# Mutating an antibody against a putative quinol monooxygenase

The target is a putative quinol monooxygenase from Aliamphritea: MAITRINQFQASSGNEENMQLFLLSLVPYISGSPGCISCEVLRNDDNPSQCIVLERWESKDAHRASVANFPQKDMHAAMVLFTTSPQGWYYSPVAEQAAI

The starting antibody Fv, numbered sequentially along each chain, is: VH: EVQLQQSGPELVQPGASVKISCKTSGYSFLFLIMHWVKQSHGKSLEWIGGIIIVISLPSYKQSFKDKATLTVDKSSSTAYMELNSLTSEDSAVYYCATLSMKYWGQGTLVTVSA VL: DILLTQSPAILSVSPGERVSFSCRASQSVGDWLHWFQQRINGSPRLLIEYVSESLSGIPSRFSGSGSGTDFTLTINSVESEDIADYYCQQTEEFPETFGSGTKLEIK

Modelled complex:
Amino acid sequence: MAITRINQFQASSGNEENMQLFLLSLVPYISGSPGCISCEVLRNDDNPSQCIVLERWESKDAHRASVANFPQKDMHAAMVLFTTSPQGWYYSPVAEQAAI
Amino acid sequence: EVQLQQSGPELVQPGASVKISCKTSGYSFLFLIMHWVKQSHGKSLEWIGGIIIVISLPSYKQSFKDKATLTVDKSSSTAYMELNSLTSEDSAVYYCATLSMKYWGQGTLVTVSA
Amino acid sequence: DILLTQSPAILSVSPGERVSFSCRASQSVGDWLHWFQQRINGSPRLLIEYVSESLSGIPSRFSGSGSGTDFTLTINSVESEDIADYYCQQTEEFPETFGSGTKLEIK
């Protein structure tokens, strides 16, 4: 069963565009990871300092593997772009839904 | 496989500038920061600074803030470090490193003649 | 800046001996302490991340331990190929810093 991962990001003052560019630069890595179905960066239109990365994965294990292969020390050094540590959760569809 | 190829050794006069290149073999989105490290002969490693590649945003150790300038050319997958106003104290091997310092260039020897 | 002090500056041991490298931080670096090997004429090589996590391809005779401000790299049976300089590095706090280094010699 496919799973959705949503990660939340809050830009530090003056880094709104830098954060958006940084998150977009991660899309090729995430999309190229085994088991990734889709990856999209979304901006909050009412508060552009907030973004999410919306990911669809074949499984939680596929997402966990992508995180384990990520260069964490460089990510830690890039935390200057955010006001708080990014957070994320897994989501499952409540029910199968038909399009129009 | 990721490889970092640095420009060759430099023999320069005091007061001159030098620009060291670090070319990545195969562009990769895994390059979050390109780091630069100084090693004087017989001495320890000293972090100079790093540049967040995608946004071209450099950070410097305070002692190098007026000495080094870090840039990146994403179209050629090449990072650069320029060292200005060279003195004999700048004679060293300079390394680039990326992917959380798992991959290192071969080093560039800079010799400032007296 | 966080100062990393390595001791001793030189270790001279016989092949097969157990050797330990000390790294002391001037303030806590949590688990953001890493170890590098540099052979003569070589680039630094990352051995251990996050105190004790060995990279792929690193011989099992290398191990790391410690916490807070005091850290140790251990080779449980030294081989001739281990002749090198060893550096600790912290990445907890800007700017990143390296230790003073310890040279390993074989008697």

Every structure and every shift in binding described here comes from computation, and none has been checked by experiment.

1. Basically, light Q89Y pushes predicted binding far below that of the starting design, our first reference. The glutamine, in CDR-L3, only grazes target K73, and with tyrosine there the complex cannot be modelled with confidence. So faint a contact hardly explains the drop, though the larger ring may crowd the antibody residues around that lysine.

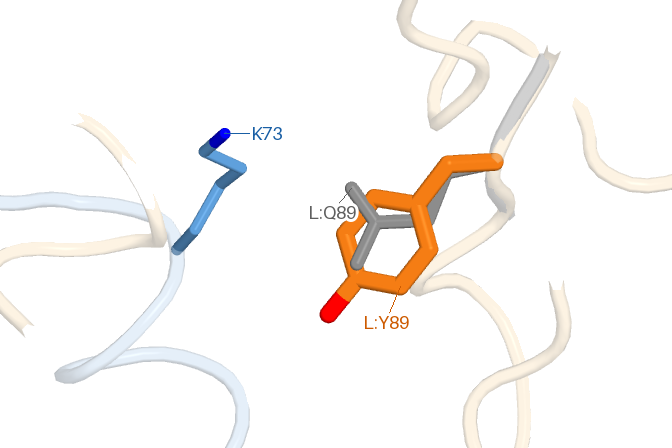
Light Q89Y, overlaid on the reference pose near target K73, with the old side chain in gray, the new one in orange and the target in blue. Each close-up shows one of several predicted models, with close polar atoms joined by dashes; the discussion ignores those that don't recur across predictions.

2. Heavy I55R probably impairs binding, and by a wide predicted margin. In the reference, this CDR-H2 isoleucine rests against target N18, L21 and L81, while the arginine candidate has no reliable pose. A long, charged side chain is likely a poor match for such a leucine-rich patch.

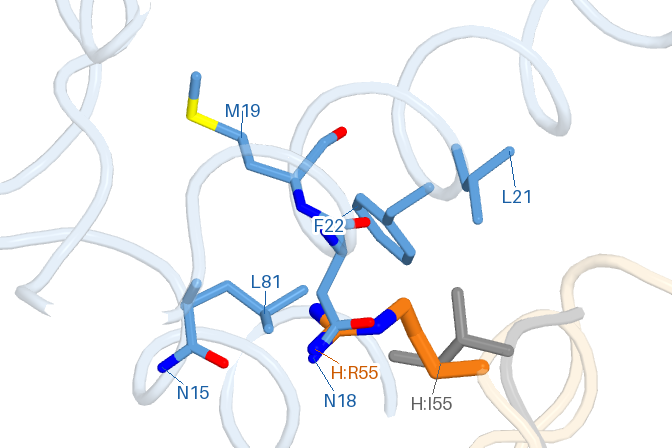
Heavy I55R, overlaid on the reference pose among target N18, L21, F22 and L81.

3. The thing to know about light H34N is that it weakens the predicted interaction with the target. Histidine and asparagine both lie against target K73 from this CDR-L1 position, and light F94 even gains a contact with target A77. The contacts do not explain the loss, and the histidine stays.

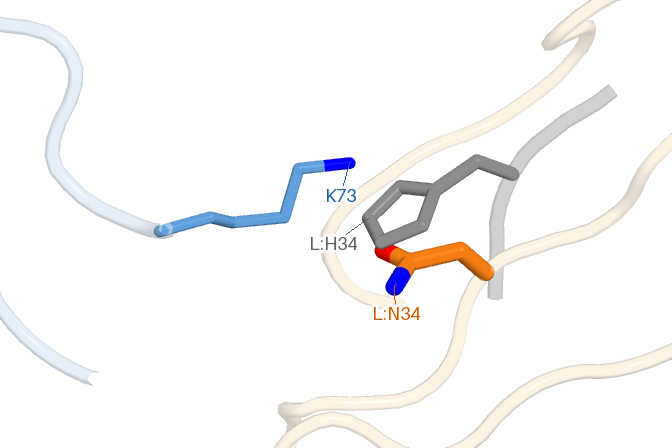
Light H34N beside target K73.

4. Against the reference, heavy L32G with heavy I55Y is predicted to bind far worse. Heavy L32, in CDR-H1, normally touches target F22, F70, P71 and D74, and heavy I55 covers the patch around target L21. The candidate yields no dependable complex. Glycine removes a well-connected side chain and tyrosine adds bulk, so either could be responsible.

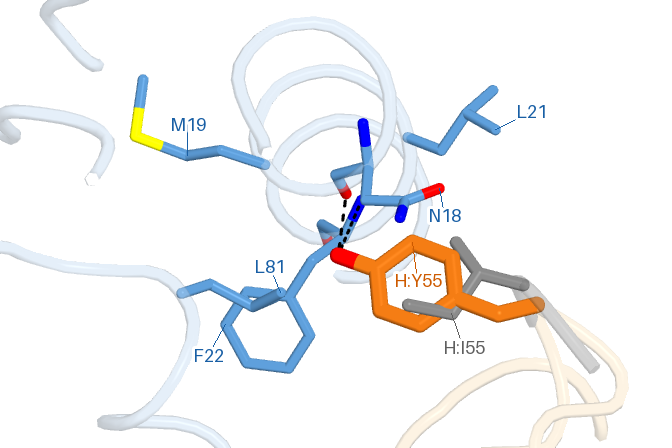
Heavy I55Y with target N18, L21, F22 and L81.

5. Basically, pairing heavy L57P with heavy L99V sends computed binding steeply downward. Heavy L57 in CDR-H2 only brushes target N18, while heavy L99 in CDR-H3 leans on target P71. After the mutations, the antibody's placement is uncertain. Proline may distort its loop, or valine may fall short of the target, but the two effects cannot be separated.

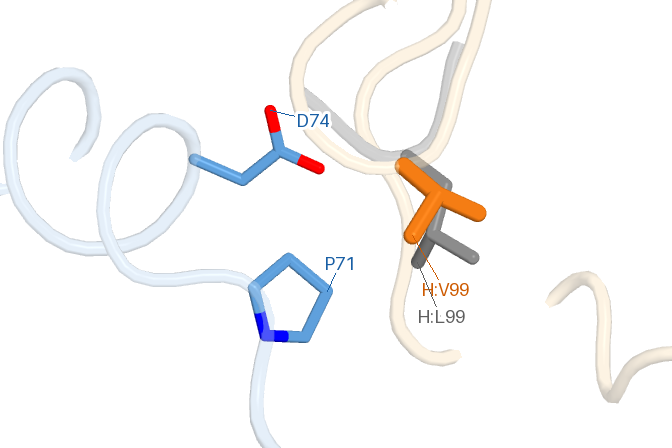
Heavy L99V near target P71 and D74.

6. Heavy I52A is expected to impair binding severely. The CDR-H2 isoleucine sits against target A78, and trimming it to alanine leaves no trustworthy pose. Since the target offers only a methyl group at that spot, the antibody probably has to supply the hydrophobic bulk that fills the gap.

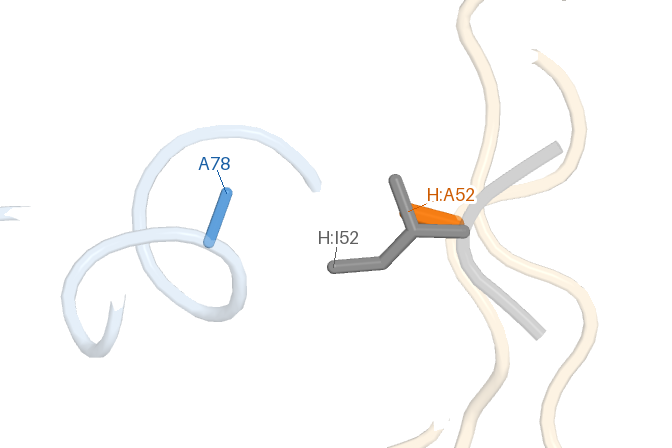
Heavy I52A next to target A78.

7. The thing to know about heavy V54F is that it greatly strengthens the modelled interaction. Valine at this CDR-H2 position touches target F22 and S25, whereas phenylalanine keeps only S25, so the gain does not come with new partners. Perhaps the broad ring covers the helix surface near that small serine more fully. This candidate becomes the reference.

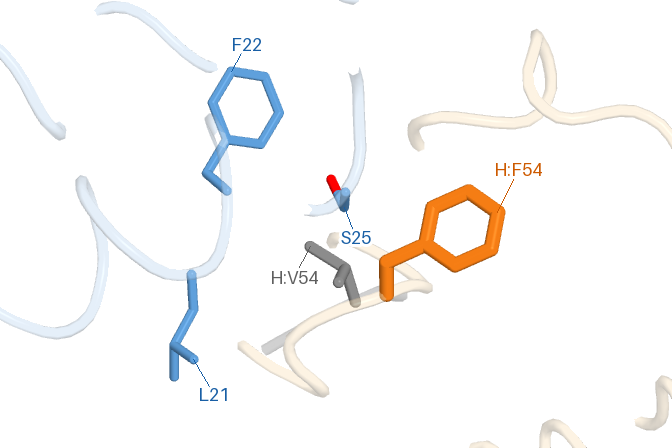
Heavy V54F with target L21, F22 and S25.

8. Compared with the new reference, the combination of heavy L32Y, I52N and L57F comes out far worse in predicted binding. Beforehand, heavy L32 meets target F70, P71 and D74, heavy I52 meets target F22, and heavy L57 skims target N18 and L81. Afterward, no convincing pose emerges. A polar asparagine at heavy 52 is a plausible cause, given the alanine result, but the added rings could contribute too.

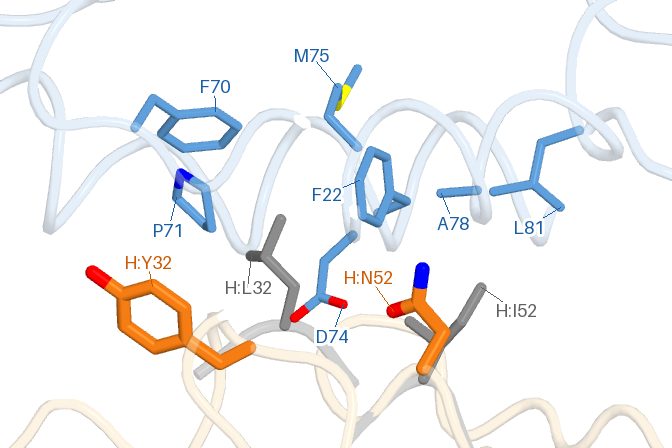
Heavy L32Y and I52N, overlaid on the reference pose with target F22, F70, P71, D74 and A78.

9. Basically, heavy I55L plus light Y50Q pushes predicted binding downward. The leucine keeps target N18 and L21 but lets go of F22. In CDR-L2, light Y50 lies along target K73 and hydrogen bonds to its backbone, whereas glutamine just reaches target Q72. The salt bridge from light E49 to target K73 also disappears. New contacts form elsewhere (heavy F54 with target L21, heavy S100 with the target K73 backbone, light W32 with target Q72), but they apparently do not make up the difference.

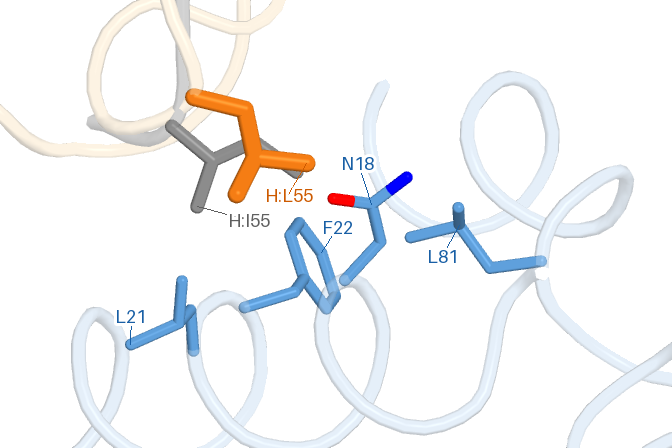
Heavy I55L among target N18, L21, F22 and L81.

10. Heavy L57F with heavy S59I probably improves binding, going by the prediction. Phenylalanine turns the leucine's glancing touch on target N18 and L81 into real packing, and isoleucine reaches target V80 where serine had no lasting contact. Together they seem to extend the hydrophobic face of CDR-H2, though neither can be credited alone. Both enter the reference, which suggests that heavy L57F was not by itself the trouble in candidate 8.

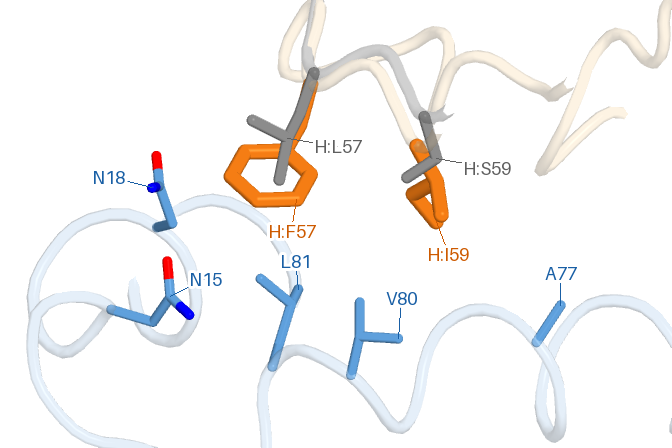
Heavy L57F and S59I with target N18, A77, V80 and L81.

11. The thing to know about heavy L30P with heavy I55V is that the pair sharply weakens the computed interaction. Heavy L30 in CDR-H1 nestles against target Y29, F70 and P71, and proline holds none of these. Its neighbor, heavy F29, also loses target P28. Meanwhile, valine at heavy 55 retains target L21 and F22 but not N18. Thinner packing in both loops is the likely cost.

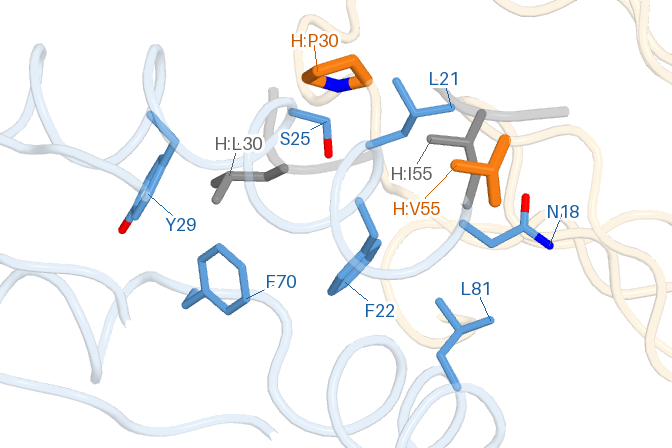
Heavy I55V and L30P with target N18, L21, F22, Y29 and F70.

12. Set against the reference, the reversion heavy F54V is predicted to bind worse. Both side chains touch target S25, but with valine, heavy F29 slips off target P28. The ring may therefore help seat the neighboring loop as well as cover the helix. This agrees with candidate 7, and phenylalanine is kept.

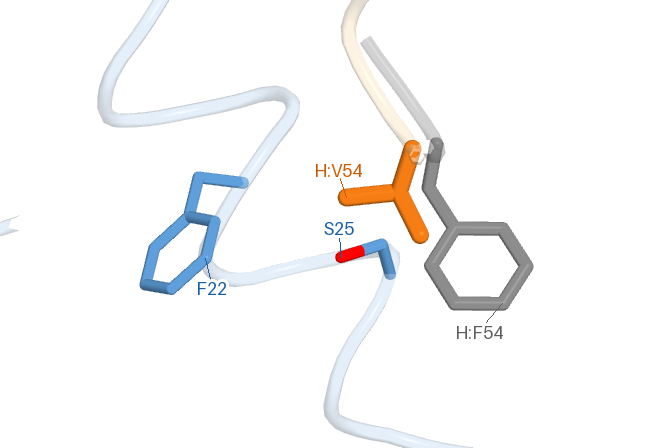
Heavy F54V beside target F22 and S25.

13. Basically, heavy F29N, heavy S100G and light F94L together push expected binding upward. Asparagine in CDR-H1 preserves the contacts with target P28 and Y29. Glycine in CDR-H3 gives up serine's packing on target K73 and its hydrogen bond to the D74 backbone, but its own backbone still bonds to both residues. Next door, heavy L99 trades packing on target P71 for a backbone hydrogen bond to target D74. In CDR-L3, leucine lightly touches target A77 and V80, where phenylalanine had no consistent partner. Glycine may let its loop settle around the aspartate, but no mutation is tested alone, and all three join the reference.

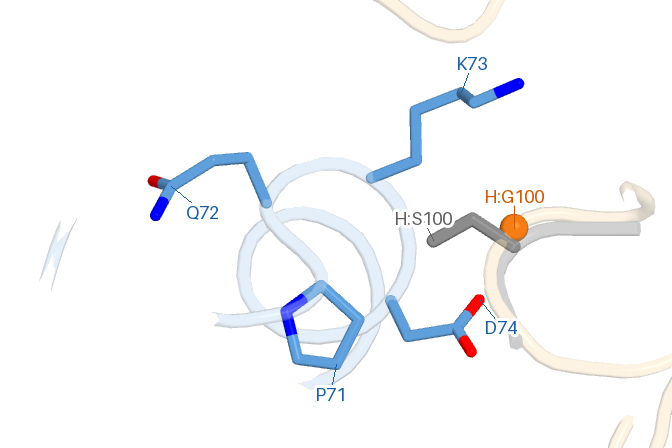
Heavy S100G with target P71, Q72, K73 and D74.

14. Heavy F57R with light L94Y is predicted to impair binding heavily. Arginine swaps the ring's packing on target N18 and L81 for a hydrogen bond to target N15. Tyrosine presses more firmly on target A77 than leucine does and bonds to its backbone. Elsewhere, light T91 gains a backbone hydrogen bond to target H76, and heavy N29 loses target P28. The added hydrogen bonds seem a poor trade for the lost packing, perhaps because exposed polar groups are already well satisfied by water.

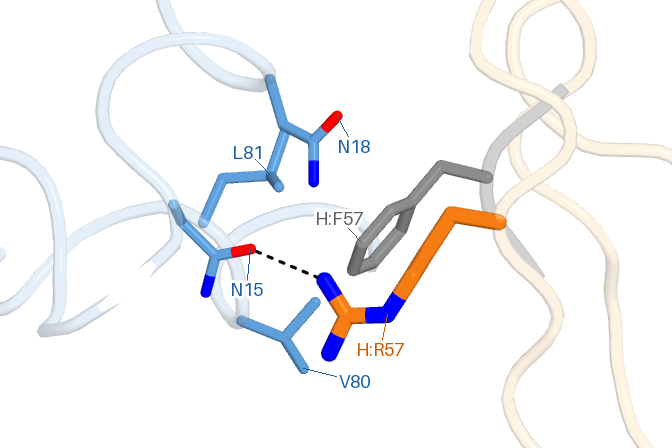
Heavy F57R with target N15, N18, V80 and L81.

15. The thing to know about heavy I33H, heavy I52V and light T91L is that together they leave the predicted interaction much weaker. Histidine in CDR-H1 keeps target D74 and A77 but loses A78, and the shorter valine keeps target F22 but loses A78 and L81. Heavy N29 also parts from target P28, and heavy L32 from target M75. In CDR-L3, leucine firms up threonine's faint contacts, lying against target K73 and making a backbone hydrogen bond to target H76. Uncovering the surface around target A78 plausibly outweighs that gain.

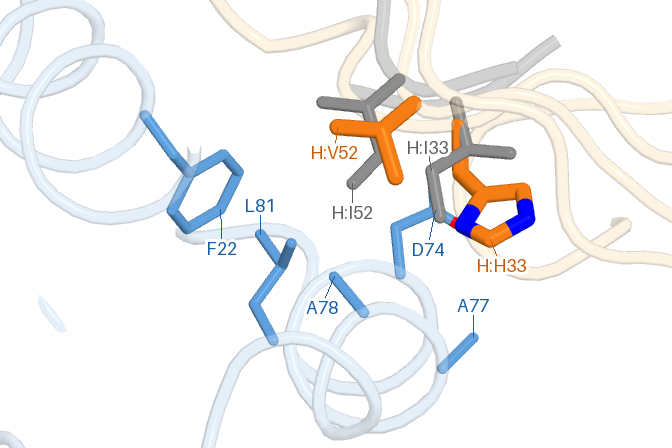
Heavy I33H and I52V with target F22, D74, A77, A78 and L81.

16. Next to the reference, light E49S is about equivalent in computed binding. This framework glutamate lies against target K73 and forms a salt bridge with it, while serine offers a hydrogen bond instead. Heavy L99 also loses its backbone bond to target D74. A neutral polar partner appears to serve the lysine about as well as a charged one, and with no clear gain the reference keeps glutamate.

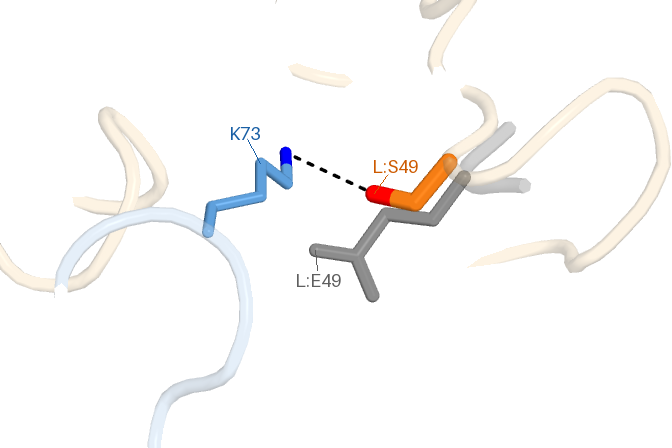
Light E49S beside target K73.

17. Basically, heavy I55L with light W32Y drives predicted binding far downward. Leucine touches the same target residues as isoleucine: N18, L21 and F22. In CDR-L1, however, tryptophan spans target Q72, K73 and H76, and tyrosine reaches only H76. Heavy L99 regains target P71, without rescuing the candidate. The smaller ring is a natural suspect, but heavy I55L also appears in the weaker candidate 9, so its shape may matter too.

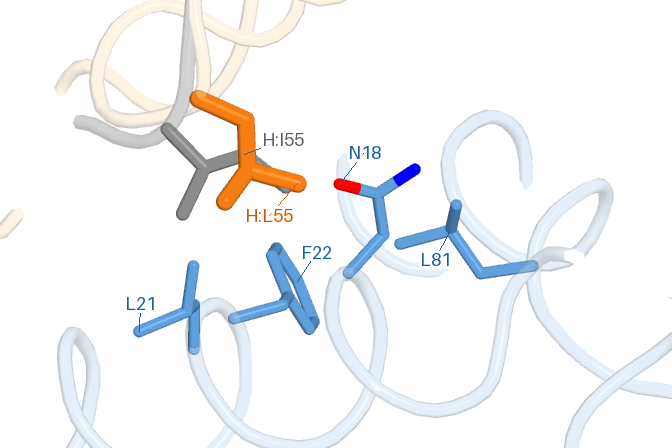
Heavy I55L with target N18, L21, F22 and L81.

The best design overall is candidate 13, which carries heavy F29N, V54F, L57F, S59I and S100G along with light F94L. Its complex is modelled with confidence, and it is predicted to bind far better than the starting antibody.

Its sequence is: VH: EVQLQQSGPELVQPGASVKISCKTSGYSNLFLIMHWVKQSHGKSLEWIGGIIIFISFPIYKQSFKDKATLTVDKSSSTAYMELNSLTSEDSAVYYCATLGMKYWGQGTLVTVSA VL: DILLTQSPAILSVSPGERVSFSCRASQSVGDWLHWFQQRINGSPRLLIEYVSESLSGIPSRFSGSGSGTDFTLTINSVESEDIADYYCQQTEELPETFGSGTKLEIK

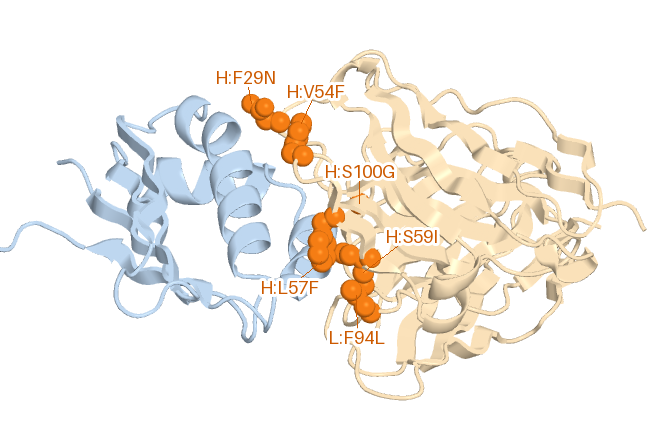
The whole final complex, with the target in pale blue, the antibody in pale orange and the side chains that differ from the start as orange spheres.

So what does this target want from a binder? The predictions favor a broad hydrophobic CDR-H2 laid across the helical surface formed by target N18, L21, F22, S25, A78, V80 and L81. Phenylalanine at heavy 54 has the firmest support, since it is tested alone in both directions. Isoleucine is favored at heavy 52 and 55, and heavy F57 and I59 help as a pair. In CDR-H1, heavy L30, L32 and I33 continue the nonpolar coverage over target Y29, F70, P71 and A78, although they are only ever changed alongside other positions.

Around target K73 and D74, the predictions favor hydrogen bonds flanked by rings. Heavy H35 and the CDR-H3 backbone, with glycine at heavy 100, engage the aspartate. Light W32, H34 and Y50 surround the lysine, and the light E92 backbone bonds to nearby target H76. There is some freedom at light 49, which accepts glutamate or serine, and at heavy 29, where asparagine keeps the contacts of phenylalanine.

The single changes to avoid, by these predictions, are arginine at heavy 55, alanine at heavy 52, tyrosine at light 89 and asparagine at light 34. With less certainty, because the mutations come in groups, the predictions also disfavor proline at heavy 30 or 57, smaller replacements for light W32 and Y50, and trading the hydrophobic packing of the heavy chain for extra polar contacts.